The target is a DUF1971 domain-containing protein from Paracoccus sp., possibly just one domain of it: MTTQIYRTTEVFTETTVPDALLKAHQIKAGSRGVLRVLAGRIWLVYEDRDERILLSPEHPGLIEPEAPHHVELDGPVQFQIDFLYDRPEGKA

The starting binder is an antibody Fv: VH: EVKLEESGGGLVQPGGSMKLSCAASGFTFNRFKMDWVRQSPEKGLEWVAEIKTKRQGYAIHYAESVKGRFTVSRDDSKSSVYLQMNSLRAEDTGIYYCSGGSGLYWGQGTLVTVSA VL: QVVLTQSPGIMSASPGEKVTITCSASSSVNTVYWFQQKPGTSPKLWIYSTSTLASGVPARFRGSGSGTSYSLTISRMEAEDAATYYCQQHNNYSWTFGGGTKLEIK

Co-folded model of the target and the binder:
Amino acid sequence: MTTQIYRTTEVFTETTVPDALLKAHQIKAGSRGVLRVLAGRIWLVYEDRDERILLSPEHPGLIEPEAPHHVELDGPVQFQIDFLYDRPEGKA
Amino acid sequence: EVKLEESGGGLVQPGGSMKLSCAASGFTFNRFKMDWVRQSPEKGLEWVAEIKTKRQGYAIHYAESVKGRFTVSRDDSKSSVYLQMNSLRAEDTGIYYCSGGSGLYWGQGTLVTVSA
Amino acid sequence: QVVLTQSPGIMSASPGEKVTITCSASSSVNTVYWFQQKPGTSPKLWIYSTSTLASGVPARFRGSGSGTSYSLTISRMEAEDAATYYCQQHNNYSWTFGGGTKLEIK
């Protein structure tokens, strides 16, 4: 019920995606991410469970707090990441 | 400027072998999977093979029509992808393109003619 | 395996005419890509993710569709639009192309 987005990134493309997203990283405790694909497709890789999924406009990616992950390019893509409070607001 | 340049095509007899090369520049090669796609008047555009990135374990897939006869490889240090073709058949005749990023980038193609 | 059937196989259009090219899939697909190819050149990515124009593609082009039915539309034909157009879909790795639609200028 408390699924408020508190930050949304700019739109990234296959040529503008920050290098940091292509390397293992994690988001802070208290936040979760949703990778939304506006066009094209991109892989989301979950490093702590050796799992990768192909994301598309119909299949967004969920990023758990503190979970190590990265993205991998597949071709042309436009995507954004929404950051949401993980639990009741104000706990971050 | 992005460039993909295929080479190694030519005339070969049925049952023969040939190796195609594709040299890439102007983009971060190791970030993209690479594909081979061929084109003929009879079959149009036909996907041949893919090779994924190092982070994806260099995973490889082939079209059923070439499985067991063709071998795709890549060398990230040379920004190059290769296609070793063995046991060639007349139906393998066509223009062979390398493509990066699932059709984002294409080379000019190299002609392979398999004829007695 | 999904079969993509393009219609028509060949057509002509006068400058300023609206052009519609269709791509029909034998089973439902999530999205279709379109490629433009002129004689003696390689294919170019033209439209991806059904409706997103690739960089440099004129705004007169539009892609649409869902499920098994997709189309490429040119609102006003220009001489430079004469080319062969291919629809394409792919799963995790393999690609399937339509047979192409040759578009000629009258």
């Amino acid at each position: 019920m408390t699924t408020q987005i508190y930050r949304t990134t700019e739109v990234f493309t296959e040529t503008t995606v920050p290098d940091a997203l292509l390397k293992a990283h994690q988001i802070k405790a208290g936040s979760r991410g949703v990778l939304r694909v506006l066009a094209g497709r991109i892989w989301l890789v979950y490093e702590d469970r050796d799992e990768r999924i192909l994301l598309s406009p119909e299949h967004p990616g969920l990023i758990e707090p503190e979970a190590p992950h990265h993205v991998e390019l597949d071709g042309p893509v436009q995507f954004q990441i929404d950051f949401l409070y993980d639990r009741p607001e104000g706990k971050a | 400027e992005v460039k993909l340049e295929e080479s190694g095509g030519g005339l070969v007899q049925p049952g023969g072998s040939m190796k195609l090369s594709c040299a890439a520049s102007g983009f971060t090669f190791n970030r993209f999977k690479m594909d081979w796609v061929r084109q003929s008047p009879e079959k149009g555009l036909e996907w041949v093979a893919e090779i994924k990135t190092k982070r994806q374990g260099y995973a490889i897939h082939y079209a059923e029509s070439v499985k067991g006869r063709f071998t795709v490889s890549r060398d990230d240090s040379k920004s190059s992808v290769y296609l070793q073709m063995n046991s060639l058949r007349a139906e393998d005749t066509g223009i062979y393109y390398c493509s990066g990023g699932s059709g984002l980038y294409w080379g000019q193609g190299t002609l392979v003619t398999v004829s007695a | 395996q999904v079969v993509l059937t393009q219609s028509p196989g060949i057509m002509s259009a006068s400058p300023g005419e609206k052009v519609t090219i269709t791509c029909s899939a034998s089973s439902s697909v999530n999205t279709v890509y379109w490629f433009q190819q002129k004689p003696g050149t390689s294919p170019k990515l033209w439209i991806y993710s059904t409706s997103t124009l690739a960089s440099g593609v004129p705004a007169r082009f539009r892609g649409s569709g869902s499920g098994t039915s997709y189309s490429l539309t040119i609102s006003r034909m220009e001489a430079e639009d004469a080319a062969t157009y291919y629809c394409q879909q792919h799963n995790n790795y393999s690609w399937t192309f339509g047979g192409g639609t040759k578009l000629e200028i009258k």

Every structure and outcome here comes from computation, with nothing tested at the bench. Numbering runs sequentially along each chain; binder residues are marked VH or VL, and unmarked residues are the target's.

At the start, CDR-H1 forms a salt bridge with Asp19 and rests on Glu14, Leu22 and Leu73. CDR-H2 meets the strand residues Arg52, His70 and Glu72, while CDR-H3 lies against Glu14, Asp74 and Pro76. The VL framework and CDR-L2 cover Ala39, Gly40, Pro76 and Gln78, and CDR-L3 reaches Arg41.

Would you expect VH Arg55Ser to help this binder engage the target? Yes, it is predicted to help, and it is kept. This CDR-H2 position gives up its packing and hydrogen bond with His70, retains its backbone bond to Arg52 and gains a hydrogen bond to Glu72. A small, neutral side chain may sit more comfortably than another positive charge near Arg52.

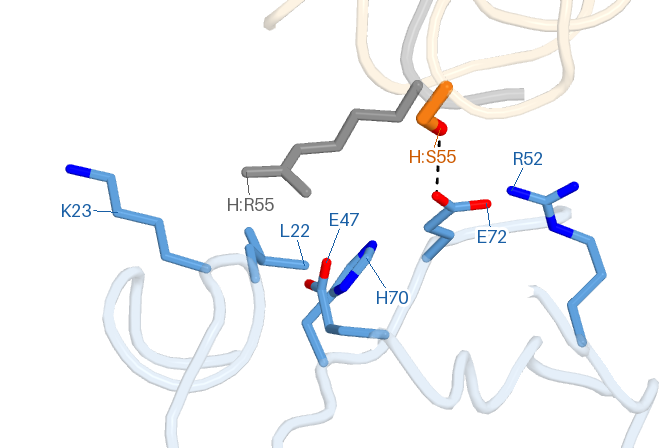
VH Arg55Ser near Arg52, His70 and Glu72, with the old side chain gray, the new one orange and target residues blue. Here and below, any dashes link polar atoms that lie close in one sampled model; the discussion ignores those that don't recur across predictions.

Can I order VH Gln56Phe + VL Asn92Asp without worrying about losing binding? Yes, predicted binding improves, and both edits carry forward. In CDR-H2, phenylalanine still packs against Trp43 and Arg52, but rests on Glu72 where glutamine made a hydrogen bond. Position 92 in CDR-L3 only grazes Arg41 before and after, now brushing Leu54 too. This variant alone cannot divide the credit.

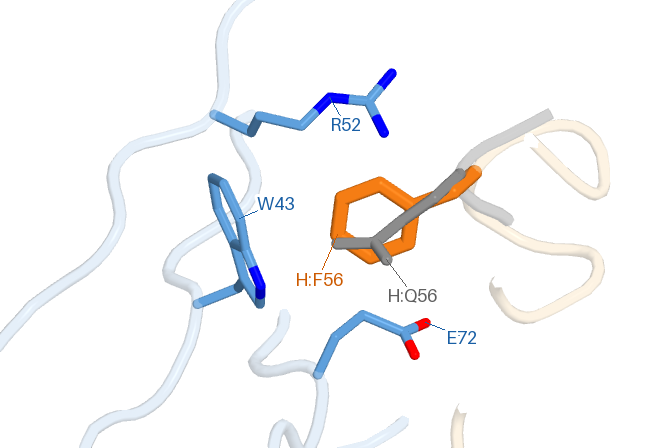
VH Gln56Phe with Trp43, Arg52 and Glu72.

Could you let me know whether VH Ser102Leu is likely to hurt the interaction? Yes, it likely does. This CDR-H3 serine hydrogen-bonds to both the backbone and side chain of Asp74, whereas leucine can only pack against Arg41, Asp74 and Gly75. The salt bridge from VH Arg31 to Asp19 also disappears. Greasy contact seems a poor exchange on this charged patch.

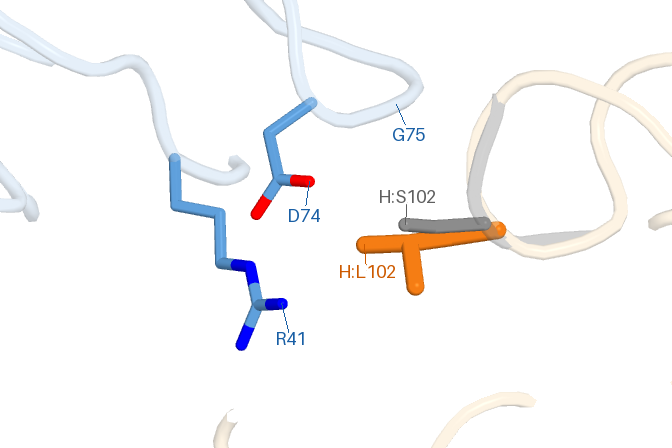
VH Ser102Leu with Arg41, Asp74 and Gly75.

Would you expect VH Gly101His to help engagement? Yes, the prediction improves, making this the best design so far. Glycine in CDR-H3 hardly reaches the loop from Asp74 to Pro76. Histidine packs against Glu14, Leu73 and Gly75 and hydrogen-bonds to the Gly75 backbone, apparently filling unused space. Next door, VH Ser102 trades its bond to the Asp74 backbone for packing.

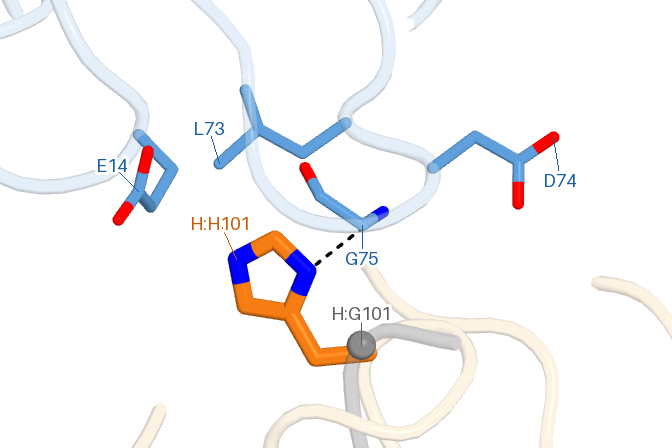
VH Gly101His with Glu14, Leu73, Asp74 and Gly75.

Can I order VH Ser102Phe without risking binding? No, predicted binding drops sharply. The variant cannot be placed reliably on the target, so its contacts are unknown. Phenylalanine lacks the hydroxyl that bonds to Asp74, and its ring may be too bulky here.

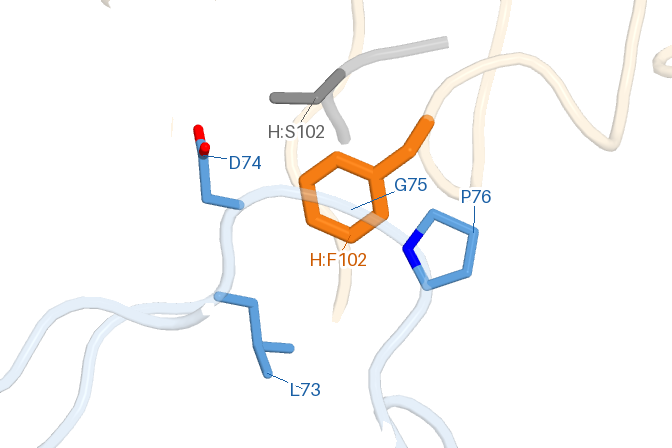
VH Ser102Phe with Leu73, Asp74, Gly75 and Pro76.

Is VH His101Asn + VH Leu104Arg likely to hurt the interaction? Yes, the prediction is much worse. Asparagine gains a hydrogen bond to Glu14 but loses Leu73 and the bond to the Gly75 backbone. Arginine, also in CDR-H3, forms a salt bridge with Glu14 and keeps Pro76, but loses leucine's packing on Gly75. The new polar contacts may not repay the lost fit, though neither edit can be blamed separately.

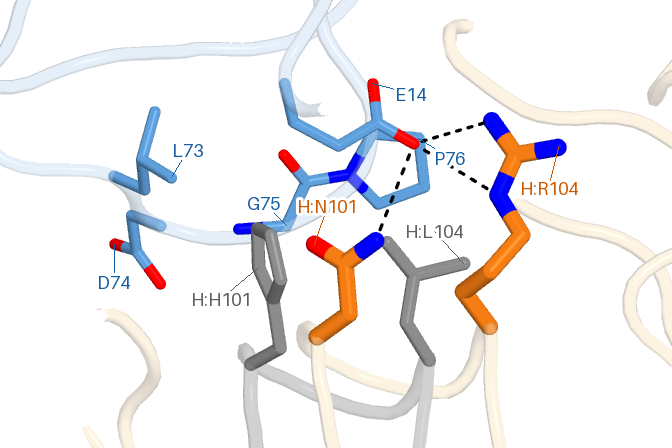
VH His101Asn + VH Leu104Arg with Glu14 and the loop from Leu73 to Pro76.

Would you expect VH Phe56Ile to help? No, it is predicted to hinder engagement severely. Phenylalanine spans Trp43, Arg52 and Glu72, while the isoleucine variant finds no dependable position on the target. A branched side chain may be unable to replace that flat face.

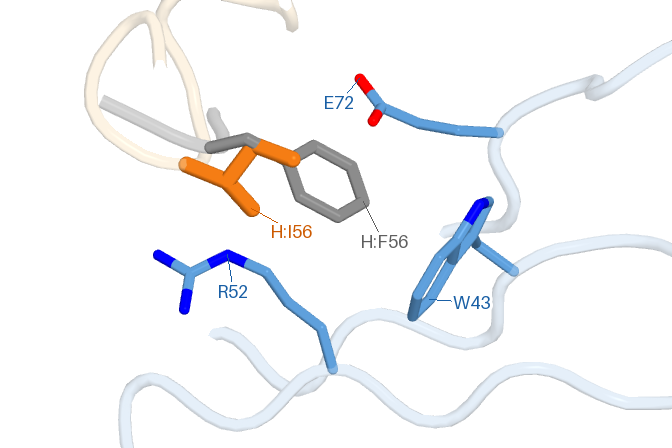
VH Phe56Ile with Trp43, Arg52 and Glu72, the variant overlaid on the earlier design's pose.

Can I order VL Tyr48Met without worry? No, binding likely drops. This framework tyrosine covers Ala39, Gly40 and Pro76 and hydrogen-bonds to Gln78; methionine keeps only Ala39 and Pro76. The binder also shifts, and CDR-H2 loses the hydrogen bonds from VH Thr53 to Glu72 and from VH Ser55 to Arg52. The ring and hydroxyl may help set the whole orientation.

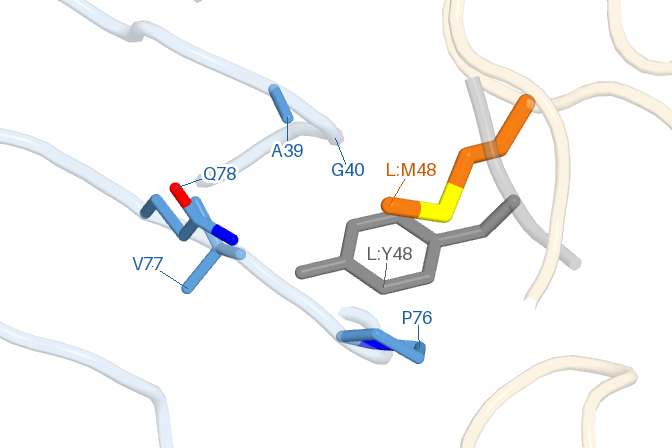
VL Tyr48Met with Ala39, Gly40, Pro76 and Gln78.

Could you tell me whether VH Ser102Ile is likely to hurt? Yes, predicted binding falls a long way. Like leucine, isoleucine touches Arg41, Asp74 and Gly75 but cannot replace serine's hydrogen bond. VH Phe32 also loses its contact with Leu73. Covering an aspartate without offering it a partner is probably costly.

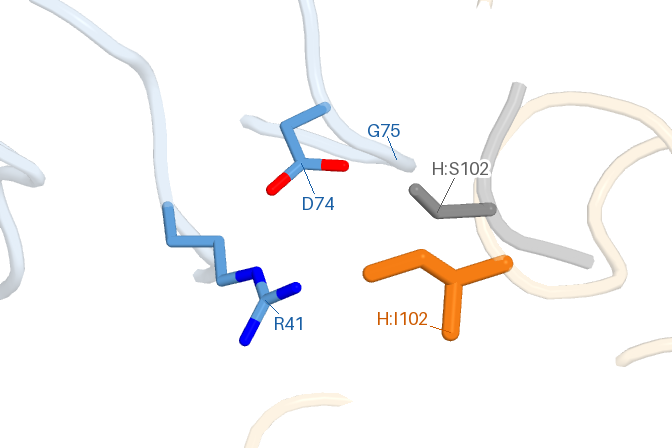
VH Ser102Ile with Arg41, Asp74 and Gly75.

Would you expect VH Phe56Leu to help engagement? No, it is predicted to hinder it. Leucine touches the same Trp43, Arg52 and Glu72, so the contacts alone do not explain the loss. An aromatic ring may simply lie better against tryptophan and arginine.

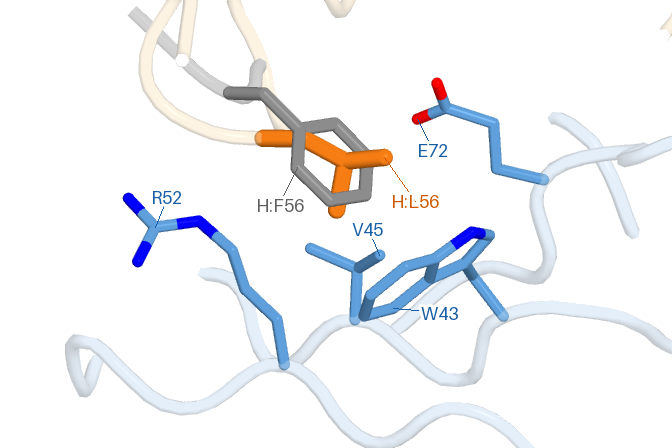
VH Phe56Leu with Trp43, Arg52 and Glu72.

Can I order VH Phe56Lys and count on keeping binding? No, a large loss is predicted, and no trustworthy arrangement of the complex emerges. Lysine could in principle pair with Glu72, but it removes the ring from Trp43 and would bring positive charge toward Arg52.

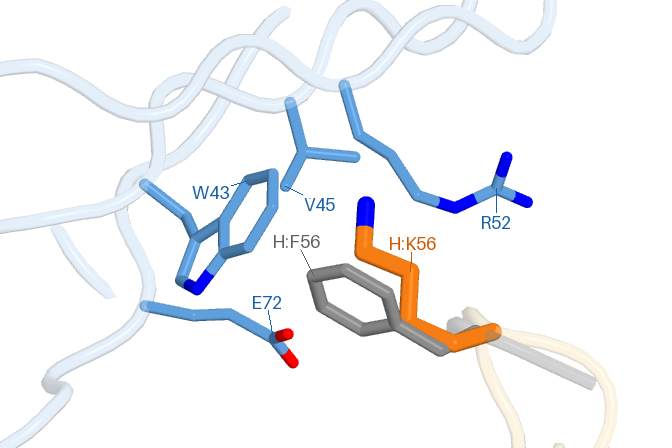
VH Phe56Lys with Trp43, Arg52 and Glu72, the variant overlaid on the earlier design's pose.

Is VH Phe56Asn likely to hurt the interaction? Yes, it is predicted to hurt badly. Asparagine keeps only the contact with Glu72, leaving Trp43 and Arg52. The binder moves, the bonds from VH Thr53 to Glu72 and VH Ser55 to Arg52 break, and VH Lys52 ends up near the like-charged Arg52. The ring seems to steady its whole loop.

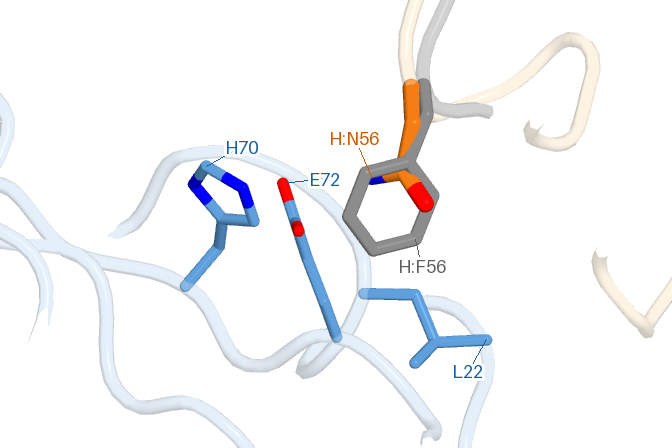
VH Phe56Asn with Leu22, His70 and Glu72, the old binder overlaid on the new pose.

Would you expect VL Asp92Asn to help? No, predicted engagement is about the same, so the aspartate stays. It only skims Arg41 and Leu54, and asparagine makes no lasting contact. Since reversing this edit matters so little, the earlier paired gain probably came from VH Gln56Phe.

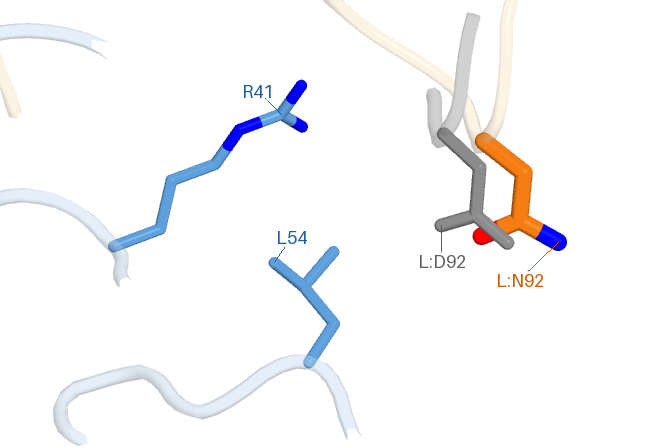
VL Asp92Asn with Arg41 and Leu54.

Can I order VH Ser102Glu without worrying about binding? No, it is expected to weaken greatly. Glutamate gains a salt bridge with Arg41, but replaces serine's hydrogen bond to Asp74 with a negative charge beside it. As with the other replacements here, a larger side chain that cannot donate that bond seems unsuitable.

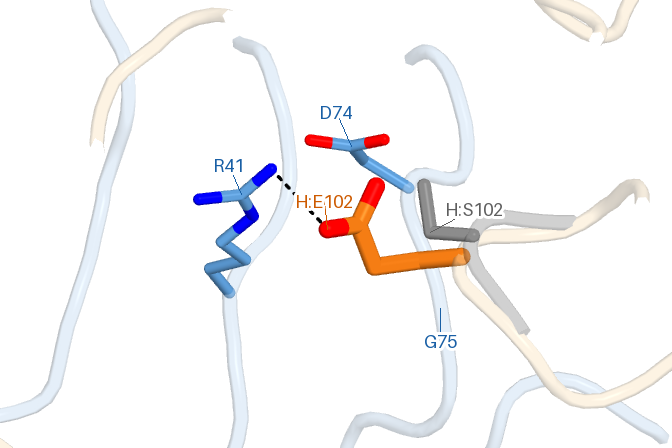
VH Ser102Glu with Arg41, Asp74 and Gly75.

Could you let me know whether VL Ser49Ile is likely to hurt? Yes, the predicted loss is large. This CDR-L2 serine rests on Ala39 and hydrogen-bonds to the Gly40 backbone. Isoleucine touches both without the bond, and VL Thr52 loses Ala39, suggesting that the extra bulk holds the loop away.

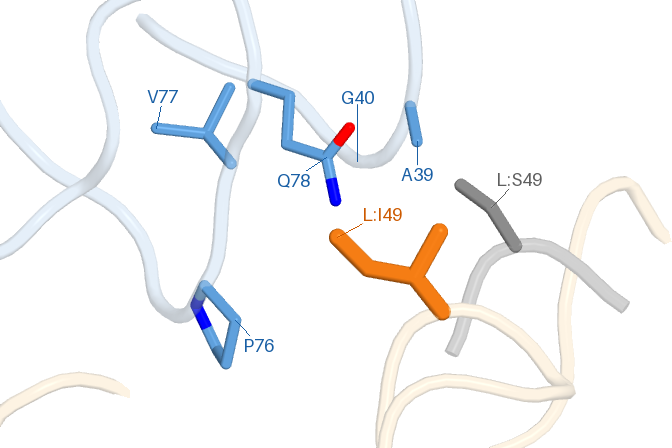
VL Ser49Ile with Ala39, Gly40, Pro76 and Gln78.

Would you expect VH Thr53Ile + VL Tyr48Arg to help engagement? No, the prediction is far poorer, with no reliable placement of the binder. The edits remove the CDR-H2 hydroxyl that bonds to Glu72 and the tyrosine that covers Ala39, Gly40 and Pro76. Either loss, or both, could be responsible.

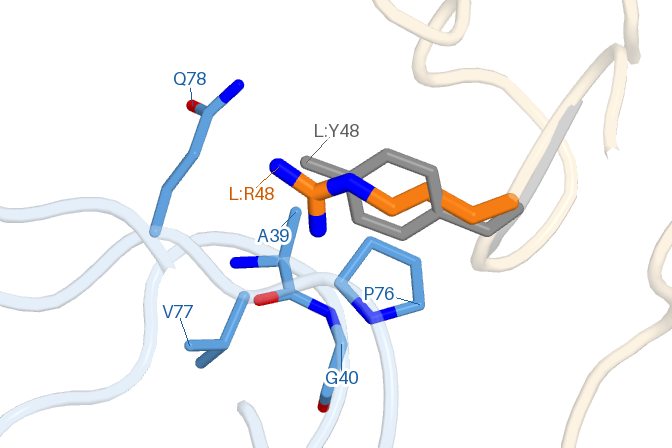
VL Tyr48Arg with Ala39, Gly40, Pro76 and Gln78, the variant overlaid on the earlier design's pose.

Can I order VH Ser55Asn + VL Tyr48His without losing binding? No, a steep drop is predicted, and the way the variant sits is uncertain. Asparagine may disturb serine's bonds with Arg52 and Glu72, while histidine may be too short to reach Gln78 as tyrosine does. Their effects cannot be separated.

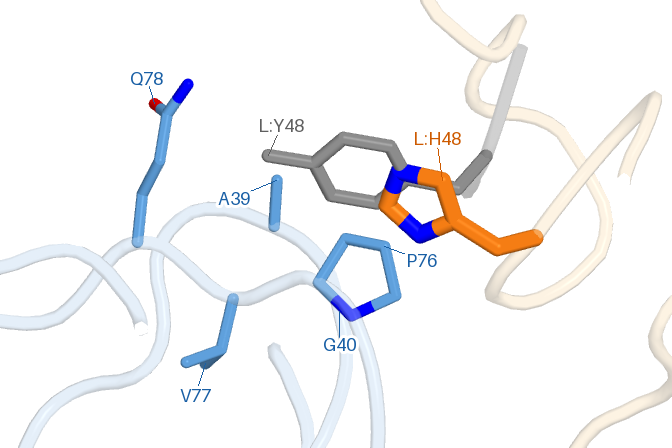
VL Tyr48His with Ala39, Gly40, Pro76 and Gln78.

The best design overall carries VH Arg55Ser + VH Gln56Phe + VH Gly101His + VL Asn92Asp. It is predicted to bind far better than the start, with a confidently modelled interface: VH: EVKLEESGGGLVQPGGSMKLSCAASGFTFNRFKMDWVRQSPEKGLEWVAEIKTKSFGYAIHYAESVKGRFTVSRDDSKSSVYLQMNSLRAEDTGIYYCSGHSGLYWGQGTLVTVSA VL: QVVLTQSPGIMSASPGEKVTITCSASSSVNTVYWFQQKPGTSPKLWIYSTSTLASGVPARFRGSGSGTSYSLTISRMEAEDAATYYCQQHNDYSWTFGGGTKLEIK

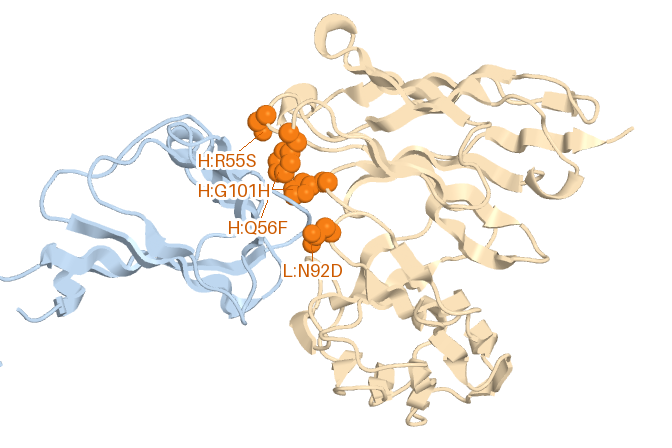
The final complex, with the target pale blue, the binder pale orange and the changed side chains as orange spheres.

So what does this target want from a binder? The predictions favor an aromatic ring at VH 56 against Trp43 and Arg52, with serine at VH 55 bonding to Glu72. They favor histidine at VH 101, fitting between Glu14, Leu73 and Gly75, and small hydroxyl side chains at VH 102 for Asp74 and VL 49 for the Gly40 backbone. At VL 48 they favor tyrosine, which covers Ala39 and Pro76 while reaching Gln78. VH Thr53 and VH Leu104 are reasonable to keep, though each was changed only in a pair, and VL 92 accepts asparagine or aspartate.

The predictions argue against replacing the serines at VH 102 and VL 49 with bulky hydrophobic residues, placing negative charge beside Asp74, or giving up the rings at VH 56 and VL 48. They also warn against adding a salt bridge at the expense of existing hydrogen bonds and close packing.